Q: The target is a bacterial type II toxin-antitoxin mRNA interferase toxin of the RelE/StbE family: MFTLVVPDQFLKTANKFFNRHPDLISQLIKIIEILINDPLHPSLQLHSLKGKFKGLSAIRLAYKYRITIIMQIEKKEITLIDIGSHNNIYR

The starting nanobody, numbered sequentially, is: QVQLQESGGGLVQAGGSLRLSCAASRSILSSFIMNWYRQPPGMQRELVATIIADDIAMYADSVKGRFTISRDRARNTVYLQMNSLKPEDTGVYYCNALAMSKDGFKAKDYWGQGTQVTVSS

Here is the predicted structure of the unmutated complex.
């Protein structure tokens, strides 16, 4: 099982995001449960980021929205970094 | 290790109120998702309320407008204020914590032991 690490900056980002997208809260709960149990589950669409975001990965929250993470397999830890639209989260 | 302890359950007449508390043995200040579930007699456990981040709450349709989830970070406690209680609210109420602090607790299934709520007609 993986442990989620939720930095204060992510809490601030999530607060802003879910105030604007309250309909996605139930999807977030589902994604977090899958992520802790099986971060490679196909529904997450996990993929590594490149360039200046090297070392980060992204998972799918919804069609237009992603969560950026750092996965430390040896520690069994996943750090939540950012959440937002695909166009904005990678900038 | 995090331990969650529910309290505040009991027997109450329909129309009454109860306030449930979920105290953590360690800090949950950075907890991302805290939930209240209930298990009615002979039924499956169901989600009642969720609080994410600091103050964003979601409720099951059956309790919306009657229940309020809140968090007191200083006391490491999450509350469920239950008003206008109905007999169908009877069940064992559990708190659940996901995405604990940056201190790295394993948070997938931190559950309390449950507290009984019985609403008589």
């Amino acid at each position: 099982m993986f442990t989620l690490v939720v930095p204060d900056q992510f809490l601030k980002t999530a607060n802003k995001f879910f105030n604007r997208h309250p309909d996605l809260i139930s999807q977030l709960i589902k994604i977090i449960e899958i992520l802790i149990n099986d971060p490679l589950h196909p529904s997450l669409q996990l993929h590594s980021l490149k360039g200046k975001f090297k070392g980060l990965s992204a998972i799918r929250l919804a069609y237009k929205y992603r969560i950026t993470i750092i996965m430390q397999i040896e520690k069994k830890e996943i750090t939540l970094i950012d959440i937002g639209s695909h166009n904005n989260i990678y900038r | 290790q995090v331990q969650l302890q529910e309290s505040g359950g009991g027997l109450v007449q329909a129309g009454g109120s109860l306030r449930l508390s979920c105290a953590a043995s360690r800090s949950i200040l950075s907890s991302f998702i805290m939930n209240w579930y209930r298990q009615p007699p002979g039924m499956q456990r169901e989600l009642v309320a969720t609080i994410i981040a600091d103050d964003i709450a979601m409720y099951a349709d059956s309790v919306k407008g009657r229940f309020t989830i809140s968090r007191d970070r200083a006391r490491n406690t999450v509350y469920l204020q239950m008003n206008s209680l109905k007999p169908e609210d009877t069940g064992v109420y559990y708190c659940n914590a996901l995405a604990m602090s940056k201190d790295g607790f394993k948070a997938k299934d931190y559950w309390g032991q449950g507290t009984q709520v019985t609403v008589s007609s």

A: All structures and binding outcomes here are computed, not measured.

Q: The first design changes the nanobody's serine 30 to methionine, isoleucine 56 to tyrosine and lysine 102 to valine. Ile56, in CDR2, rests against the target's helical Asn15, Phe18 and Asn19, while Ser30 and Lys102 only graze target Leu11 and Val5, respectively. What happens?

A: Predicted binding is reduced, with no reliable pose. Tyrosine may be too bulky against that helix, but the three mutations cannot be judged separately.

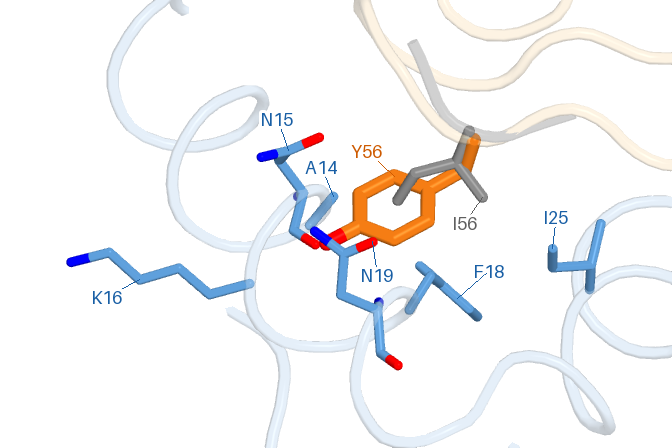
Isoleucine 56 to tyrosine, overlaid on the parent's pose near target Asn15, Phe18 and Asn19, with the old side chain gray, the new one orange and target residues blue. Dashes in these pictures mark polar contacts in a single prediction; a bond that most other predictions lack is treated as absent in the text.

Q: What about serine 30 to asparagine, isoleucine 52 to phenylalanine and aspartate 55 to tyrosine? Ile52 sits against target Phe18 and Ile25; Ser30 brushes Leu11, and Asp55 brushes Asn15.

A: This ranks worse than the parent sequence, and its placement is uncertain. Two new rings might crowd CDR2.

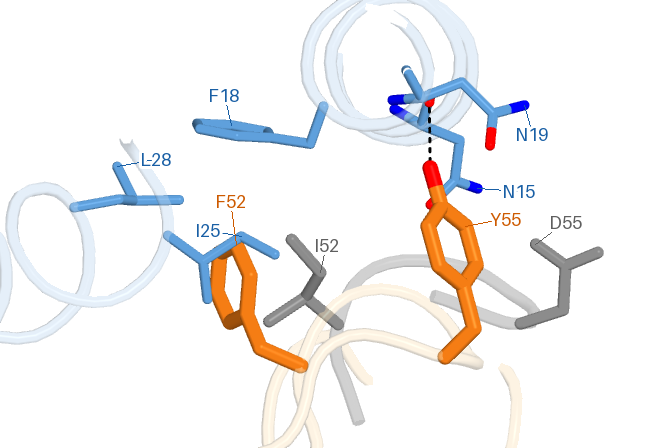
Isoleucine 52 to phenylalanine and aspartate 55 to tyrosine, near target Asn15, Phe18 and Ile25.

Q: Next come threonine 50 to phenylalanine, aspartate 55 to phenylalanine and lysine 106 to leucine. Thr50 meets the target's helical Ile29, while the other two lightly touch Asn15 and Thr3, respectively.

A: The design is predicted to bind more weakly and has no dependable pose. A ring may not fit where the small threonine sits.

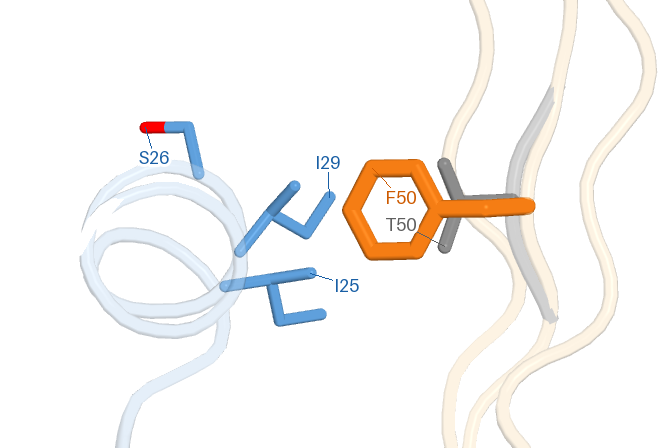
Threonine 50 to phenylalanine, overlaid on the parent's pose near target Ile25, Ser26 and Ile29.

Q: In CDR3, Met100 skims target Leu4 and Val6, and Lys108 lies against Asn37. How do methionine 100 to tyrosine and lysine 108 to isoleucine fare?

A: Predicted affinity is lower. Without a trustworthy pose, there are no contacts to explain why.

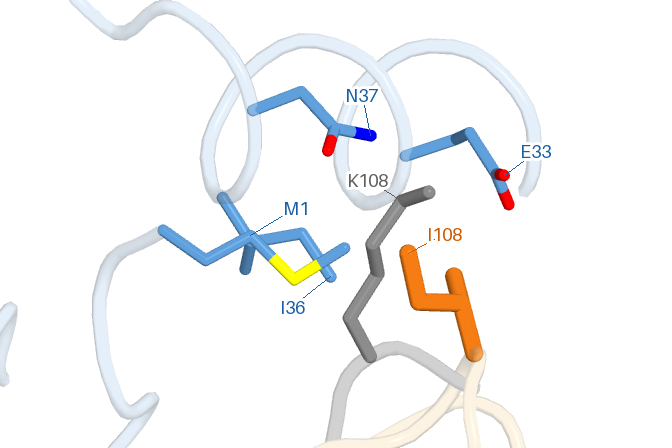
Lysine 108 to isoleucine, near target Glu33, Ile36 and Asn37.

Q: Consider serine 31 to alanine, asparagine 35 to serine and glycine 104 to serine. Ser31 has no consistent partner, Asn35 grazes target Ile29, and Gly104 grazes Thr3.

A: The design scores below the parent sequence, with its position unresolved. Losing glycine could restrict how CDR3 bends, though that is conjecture.

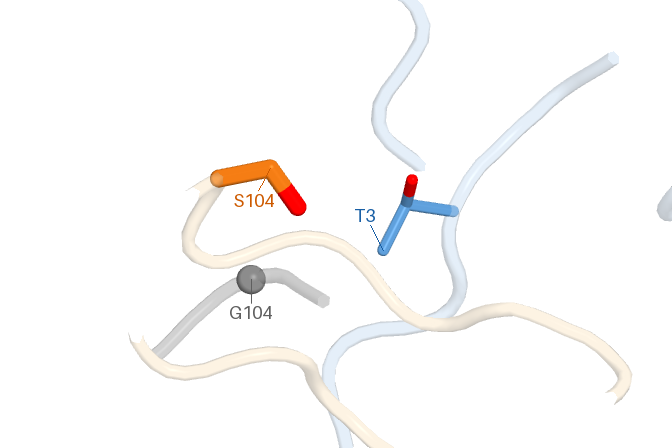
Glycine 104 to serine, overlaid on the parent's pose beside target Thr3.

Q: And methionine 58 to glutamine, serine 101 to methionine and glycine 104 to glutamine? Met58 leans on the target's helical Ile25 and Ser26; the others have marginal contact with Leu4 and Thr3, respectively.

A: Predicted binding is reduced, and no clear arrangement emerges. Gly104 is replaced again, but either accompanying mutation could be responsible.

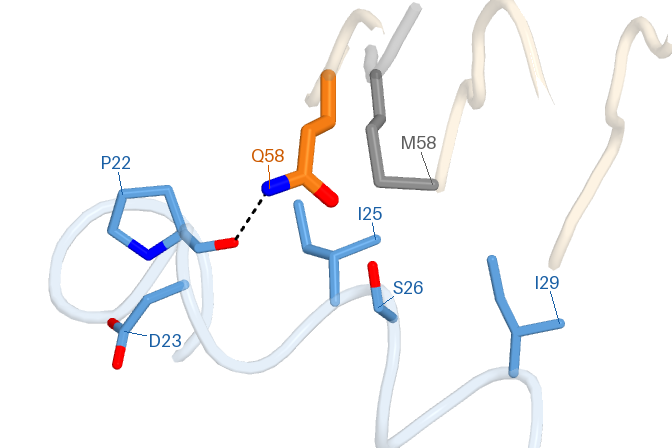
Methionine 58 to glutamine, near target Pro22, Ile25 and Ser26.

Q: Ile33, in CDR1, nestles against target Leu28, Ile29 and Ile32. What follows from isoleucine 33 to methionine, with methionine 58 to valine beside Ile25 and Ser26, and glycine 104 to asparagine near Thr3?

A: It ranks worse, and the model cannot place it reliably. Flexible methionine may fit that hydrophobic patch less snugly than branched isoleucine.

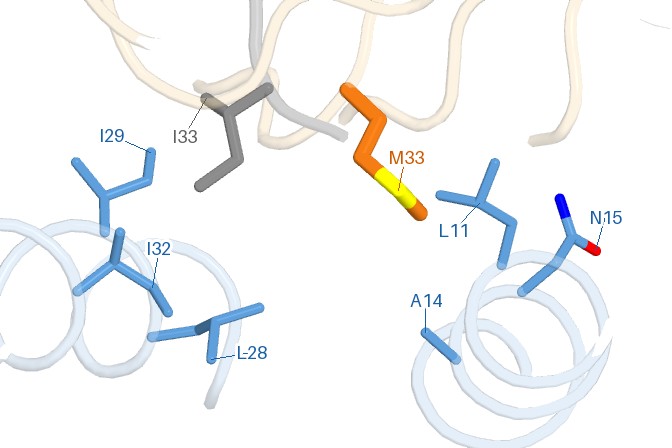
Isoleucine 33 to methionine, near target Leu28, Ile29 and Ile32.

Q: Suppose glycine 104 to asparagine comes with phenylalanine 105 to tryptophan. Both original residues just reach Thr3 on the target's strand.

A: Predicted affinity is lower, with an uncertain pose. Every design replacing Gly104 so far falls behind, which hints that its flexibility matters, although it never changes alone.

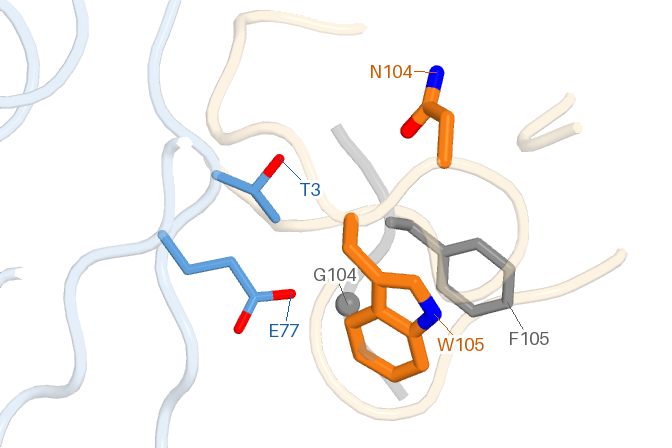
Glycine 104 to asparagine and phenylalanine 105 to tryptophan, overlaid on the parent's pose near target Thr3 and Glu77.

Q: How about threonine 50 to tyrosine and aspartate 54 to asparagine? Thr50 contacts target Ile29, and Asp54 brushes Asn15.

A: This scores below the parent sequence and lacks a convincing pose. Both aromatic replacements at 50 accompany losses, suggesting limited room against the helix.

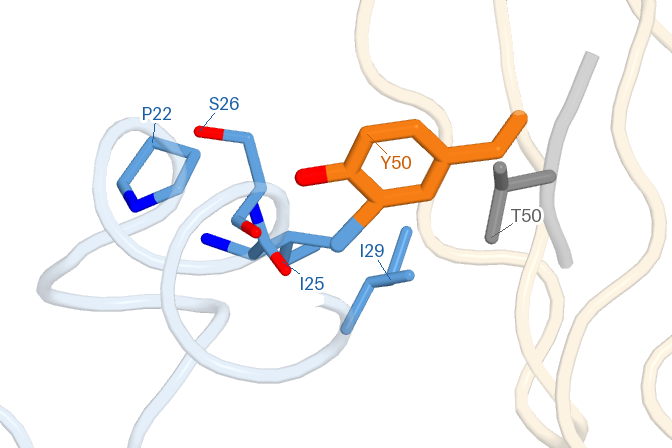
Threonine 50 to tyrosine, near target Ile25, Ser26 and Ile29.

Q: Now take phenylalanine 32 to tryptophan, aspartate 54 to serine and methionine 58 to aspartate. Phe32, in CDR1, sits among target Val6, Phe10, Leu11, Ala14, Leu28 and Leu80. Asp54 grazes Asn15, and Met58 meets Ile25 and Ser26.

A: Predicted binding is greatly improved, and this becomes the parent sequence. Trp32 keeps that hydrophobic cluster, exchanging Ala14 for target Ile32. Ser54 hydrogen-bonds to Asn19, and Asp58 retains Ile25.

The pose also shifts. The nanobody's framework Leu47 reaches target Ser26 and Ile29, and Thr50 reaches Ile25, while Ile33 leaves Leu28 and Ile32, and Ala53 leaves Asn15. The larger ring plausibly fills the pocket better, but the gain belongs to all three mutations together.

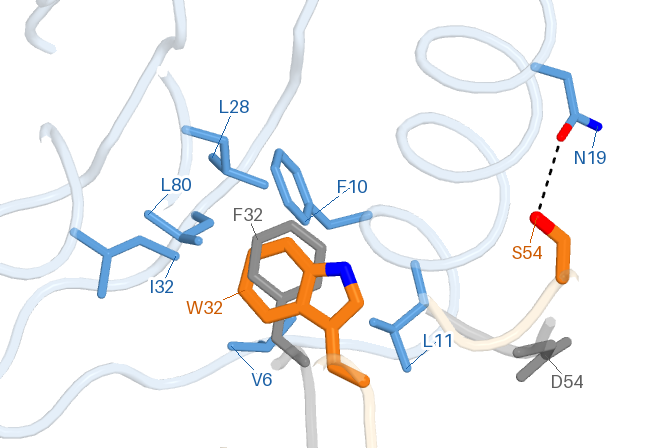
Phenylalanine 32 to tryptophan and aspartate 54 to serine, with target Val6, Phe10, Leu11, Asn19, Leu28, Ile32 and Leu80.

Q: From there, what do tryptophan 32 to methionine, serine 54 to threonine and methionine 100 to leucine do? Trp32 occupies the target's pocket, Ser54 bonds to Asn19, and Met100 now rests on Val6.

A: The design is predicted to bind far more weakly, and no reliable pose remains. Methionine is hydrophobic but lacks tryptophan's broad, rigid face, so it may leave the pocket underfilled.

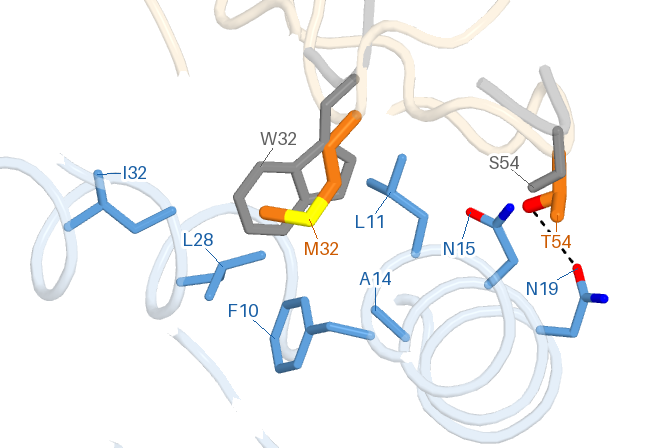
Tryptophan 32 to methionine and serine 54 to threonine, near target Phe10, Leu11, Asn19 and Leu28.

Q: In CDR3, Ala107 forms a backbone hydrogen bond with Leu4 on the target's strand, and Asp109 has no steady partner. What about alanine 107 to methionine and aspartate 109 to lysine?

A: Predicted affinity is higher, so both carry forward into the parent sequence. Met107 keeps the backbone bond and adds side-chain contact with target Leu4 and Ile32. Lys109 forms a salt bridge with Glu33. Covering hydrophobic surface and offering a positive charge to an acidic residue probably both help, though their shares are unknown.

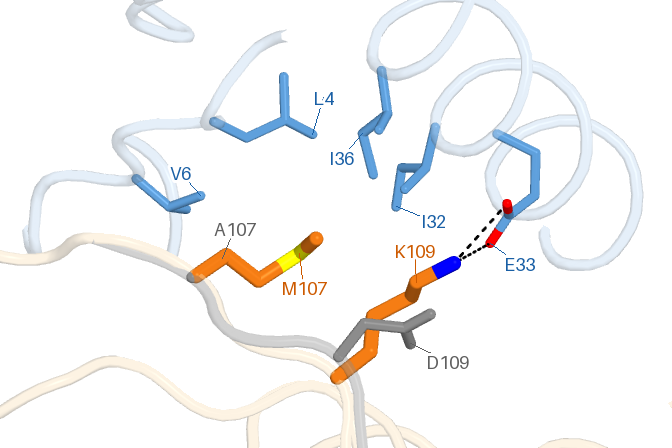
Alanine 107 to methionine and aspartate 109 to lysine, with target Leu4, Ile32 and Glu33.

Q: Next are isoleucine 56 to lysine, aspartate 58 to leucine and phenylalanine 105 to aspartate. Ile56 now touches target Asn19 and Pro22, and Asp58 touches Ile25. Phe105 lies along Val6, Pro7 and Asp8, with a backbone hydrogen bond to Val6.

A: This ranks far worse, and its placement becomes uncertain. Aspartate at 105 removes a ring from the target's loop and could repel Asp8. Lysine at 56 also puts charge where a nonpolar side chain sat.

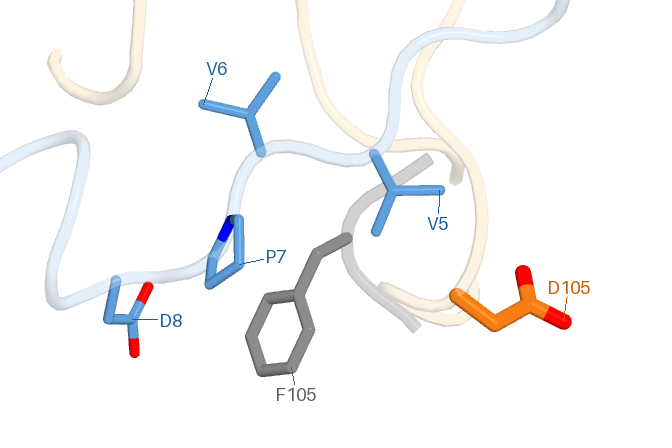
Phenylalanine 105 to aspartate, overlaid on the parent's pose near target Val6, Pro7 and Asp8.

Q: What of asparagine 35 to glycine, isoleucine 56 to methionine and phenylalanine 105 to valine? Asn35 skims target Ile29, Ile56 meets Asn19 and Pro22, and Phe105 covers Val6 through Asp8.

A: Predicted binding is sharply reduced. Gly35 has no steady contact, while Met56 keeps the same partners. Val105 preserves the backbone bond but loses the ring's packing. Elsewhere, Met107 trades its side-chain contacts with target Leu4 and Ile32 for Val6, and Thr50 loses Ile25. Trp32 gains Ala14 and Asp58 hydrogen-bonds to Ser26, evidently without compensating. Backbone pairing alone may be too little to seat CDR3 well.

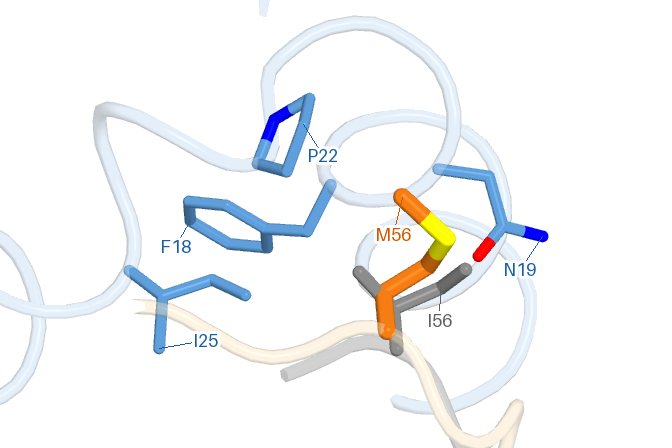
Isoleucine 56 to methionine, near target Phe18, Asn19 and Pro22.

Q: Consider serine 54 to alanine, leucine 98 to tyrosine and methionine 100 to valine. Ser54 touches target Asn15 and hydrogen-bonds to Asn19. In CDR3, Leu98 only brushes Ile29 and Ile32, and Met100 contacts Val6 and Leu11.

A: The design is predicted to bind more tightly and becomes the parent sequence. Tyr98 lies against target Ile29, Ile32 and Glu33, and hydrogen-bonds to Glu33. Ala54 has no steady contact, and Val100 keeps only Val6. Ile56 gains Phe18 and Lys109 nestles against Glu33, while Leu47 loses Ile29.

Tyrosine is the likeliest contributor, since its ring and hydroxyl suit a helix face that is both hydrophobic and acidic, but it is not tested alone. The hydrogen bond from Ser54 appears dispensable here.

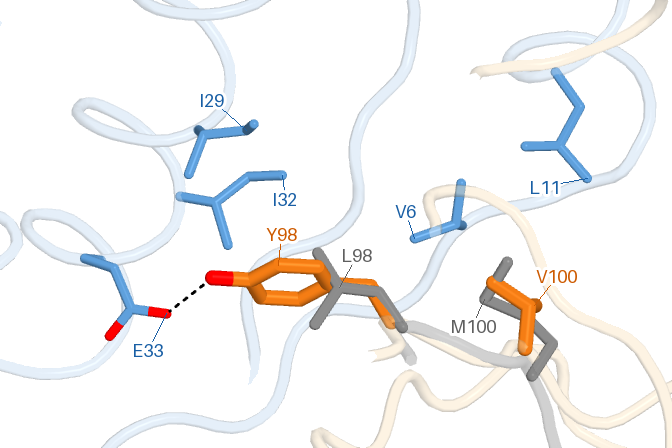
Leucine 98 to tyrosine and methionine 100 to valine, with target Val6, Ile29, Ile32 and Glu33.

Q: And tryptophan 32 to tyrosine with valine 100 to leucine? Trp32 contacts target Val6, Phe10, Leu11, Leu28, Ile32 and Leu80, and Val100 rests on Val6.

A: It scores far below the parent sequence. Tyr32 retains only Leu11. Leu100 still touches Val6 and Met107 gains it, but Phe105 loses its packing against Val6 and Pro7. Tyrosine's smaller ring and polar hydroxyl probably suit the pocket poorly, although leucine, present in both designs that replace Trp32, may share the blame.

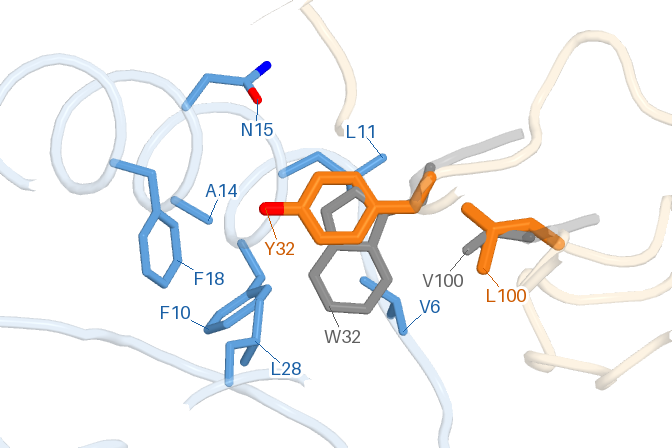
Tryptophan 32 to tyrosine and valine 100 to leucine, near target Val6, Phe10, Leu11 and Leu28.

Q: Which design ranks best overall?

A: The one carrying Trp32, Ala54, Asp58, Tyr98, Val100, Met107 and Lys109. Its predicted binding is greatly improved over the start, and its interface is modelled with confidence.

Its sequence is: QVQLQESGGGLVQAGGSLRLSCAASRSILSSWIMNWYRQPPGMQRELVATIIAADIADYADSVKGRFTISRDRARNTVYLQMNSLKPEDTGVYYCNAYAVSKDGFKMKKYWGQGTQVTVSS

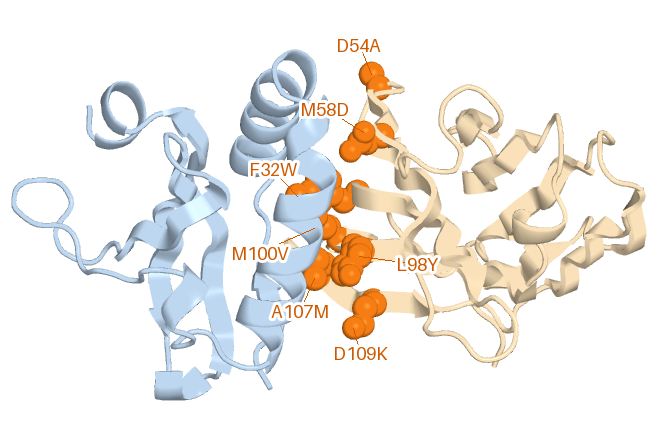
The whole final complex, with the target pale blue, the nanobody pale orange and side chains that differ from the start as orange spheres.

Q: What does this target want from a binder?

A: The predictions favor large hydrophobic side chains supported by well-placed polar bonds. Tryptophan at nanobody position 32 fills the pocket around target Phe10, Leu11 and Leu28. In CDR3, Phe105 and Met107 pair their backbones with target Val6 and Leu4 while covering nearby surface, and Val100 adds a compact contact with Val6. Tyr98 and Lys109 both engage target Glu33, and Lys106 forms a salt bridge with Glu77. In CDR2, modestly sized Thr50, Ile52 and Ile56 fit against the helices bearing target Phe18, Ile25 and Ile29.

The predictions disfavor designs with methionine or tyrosine at 32, valine or aspartate at 105, leucine at 100, rings at 50, 52, 55 or 56, or a replacement for Gly104. Since mutations always come in groups, each of these preferences remains an inference.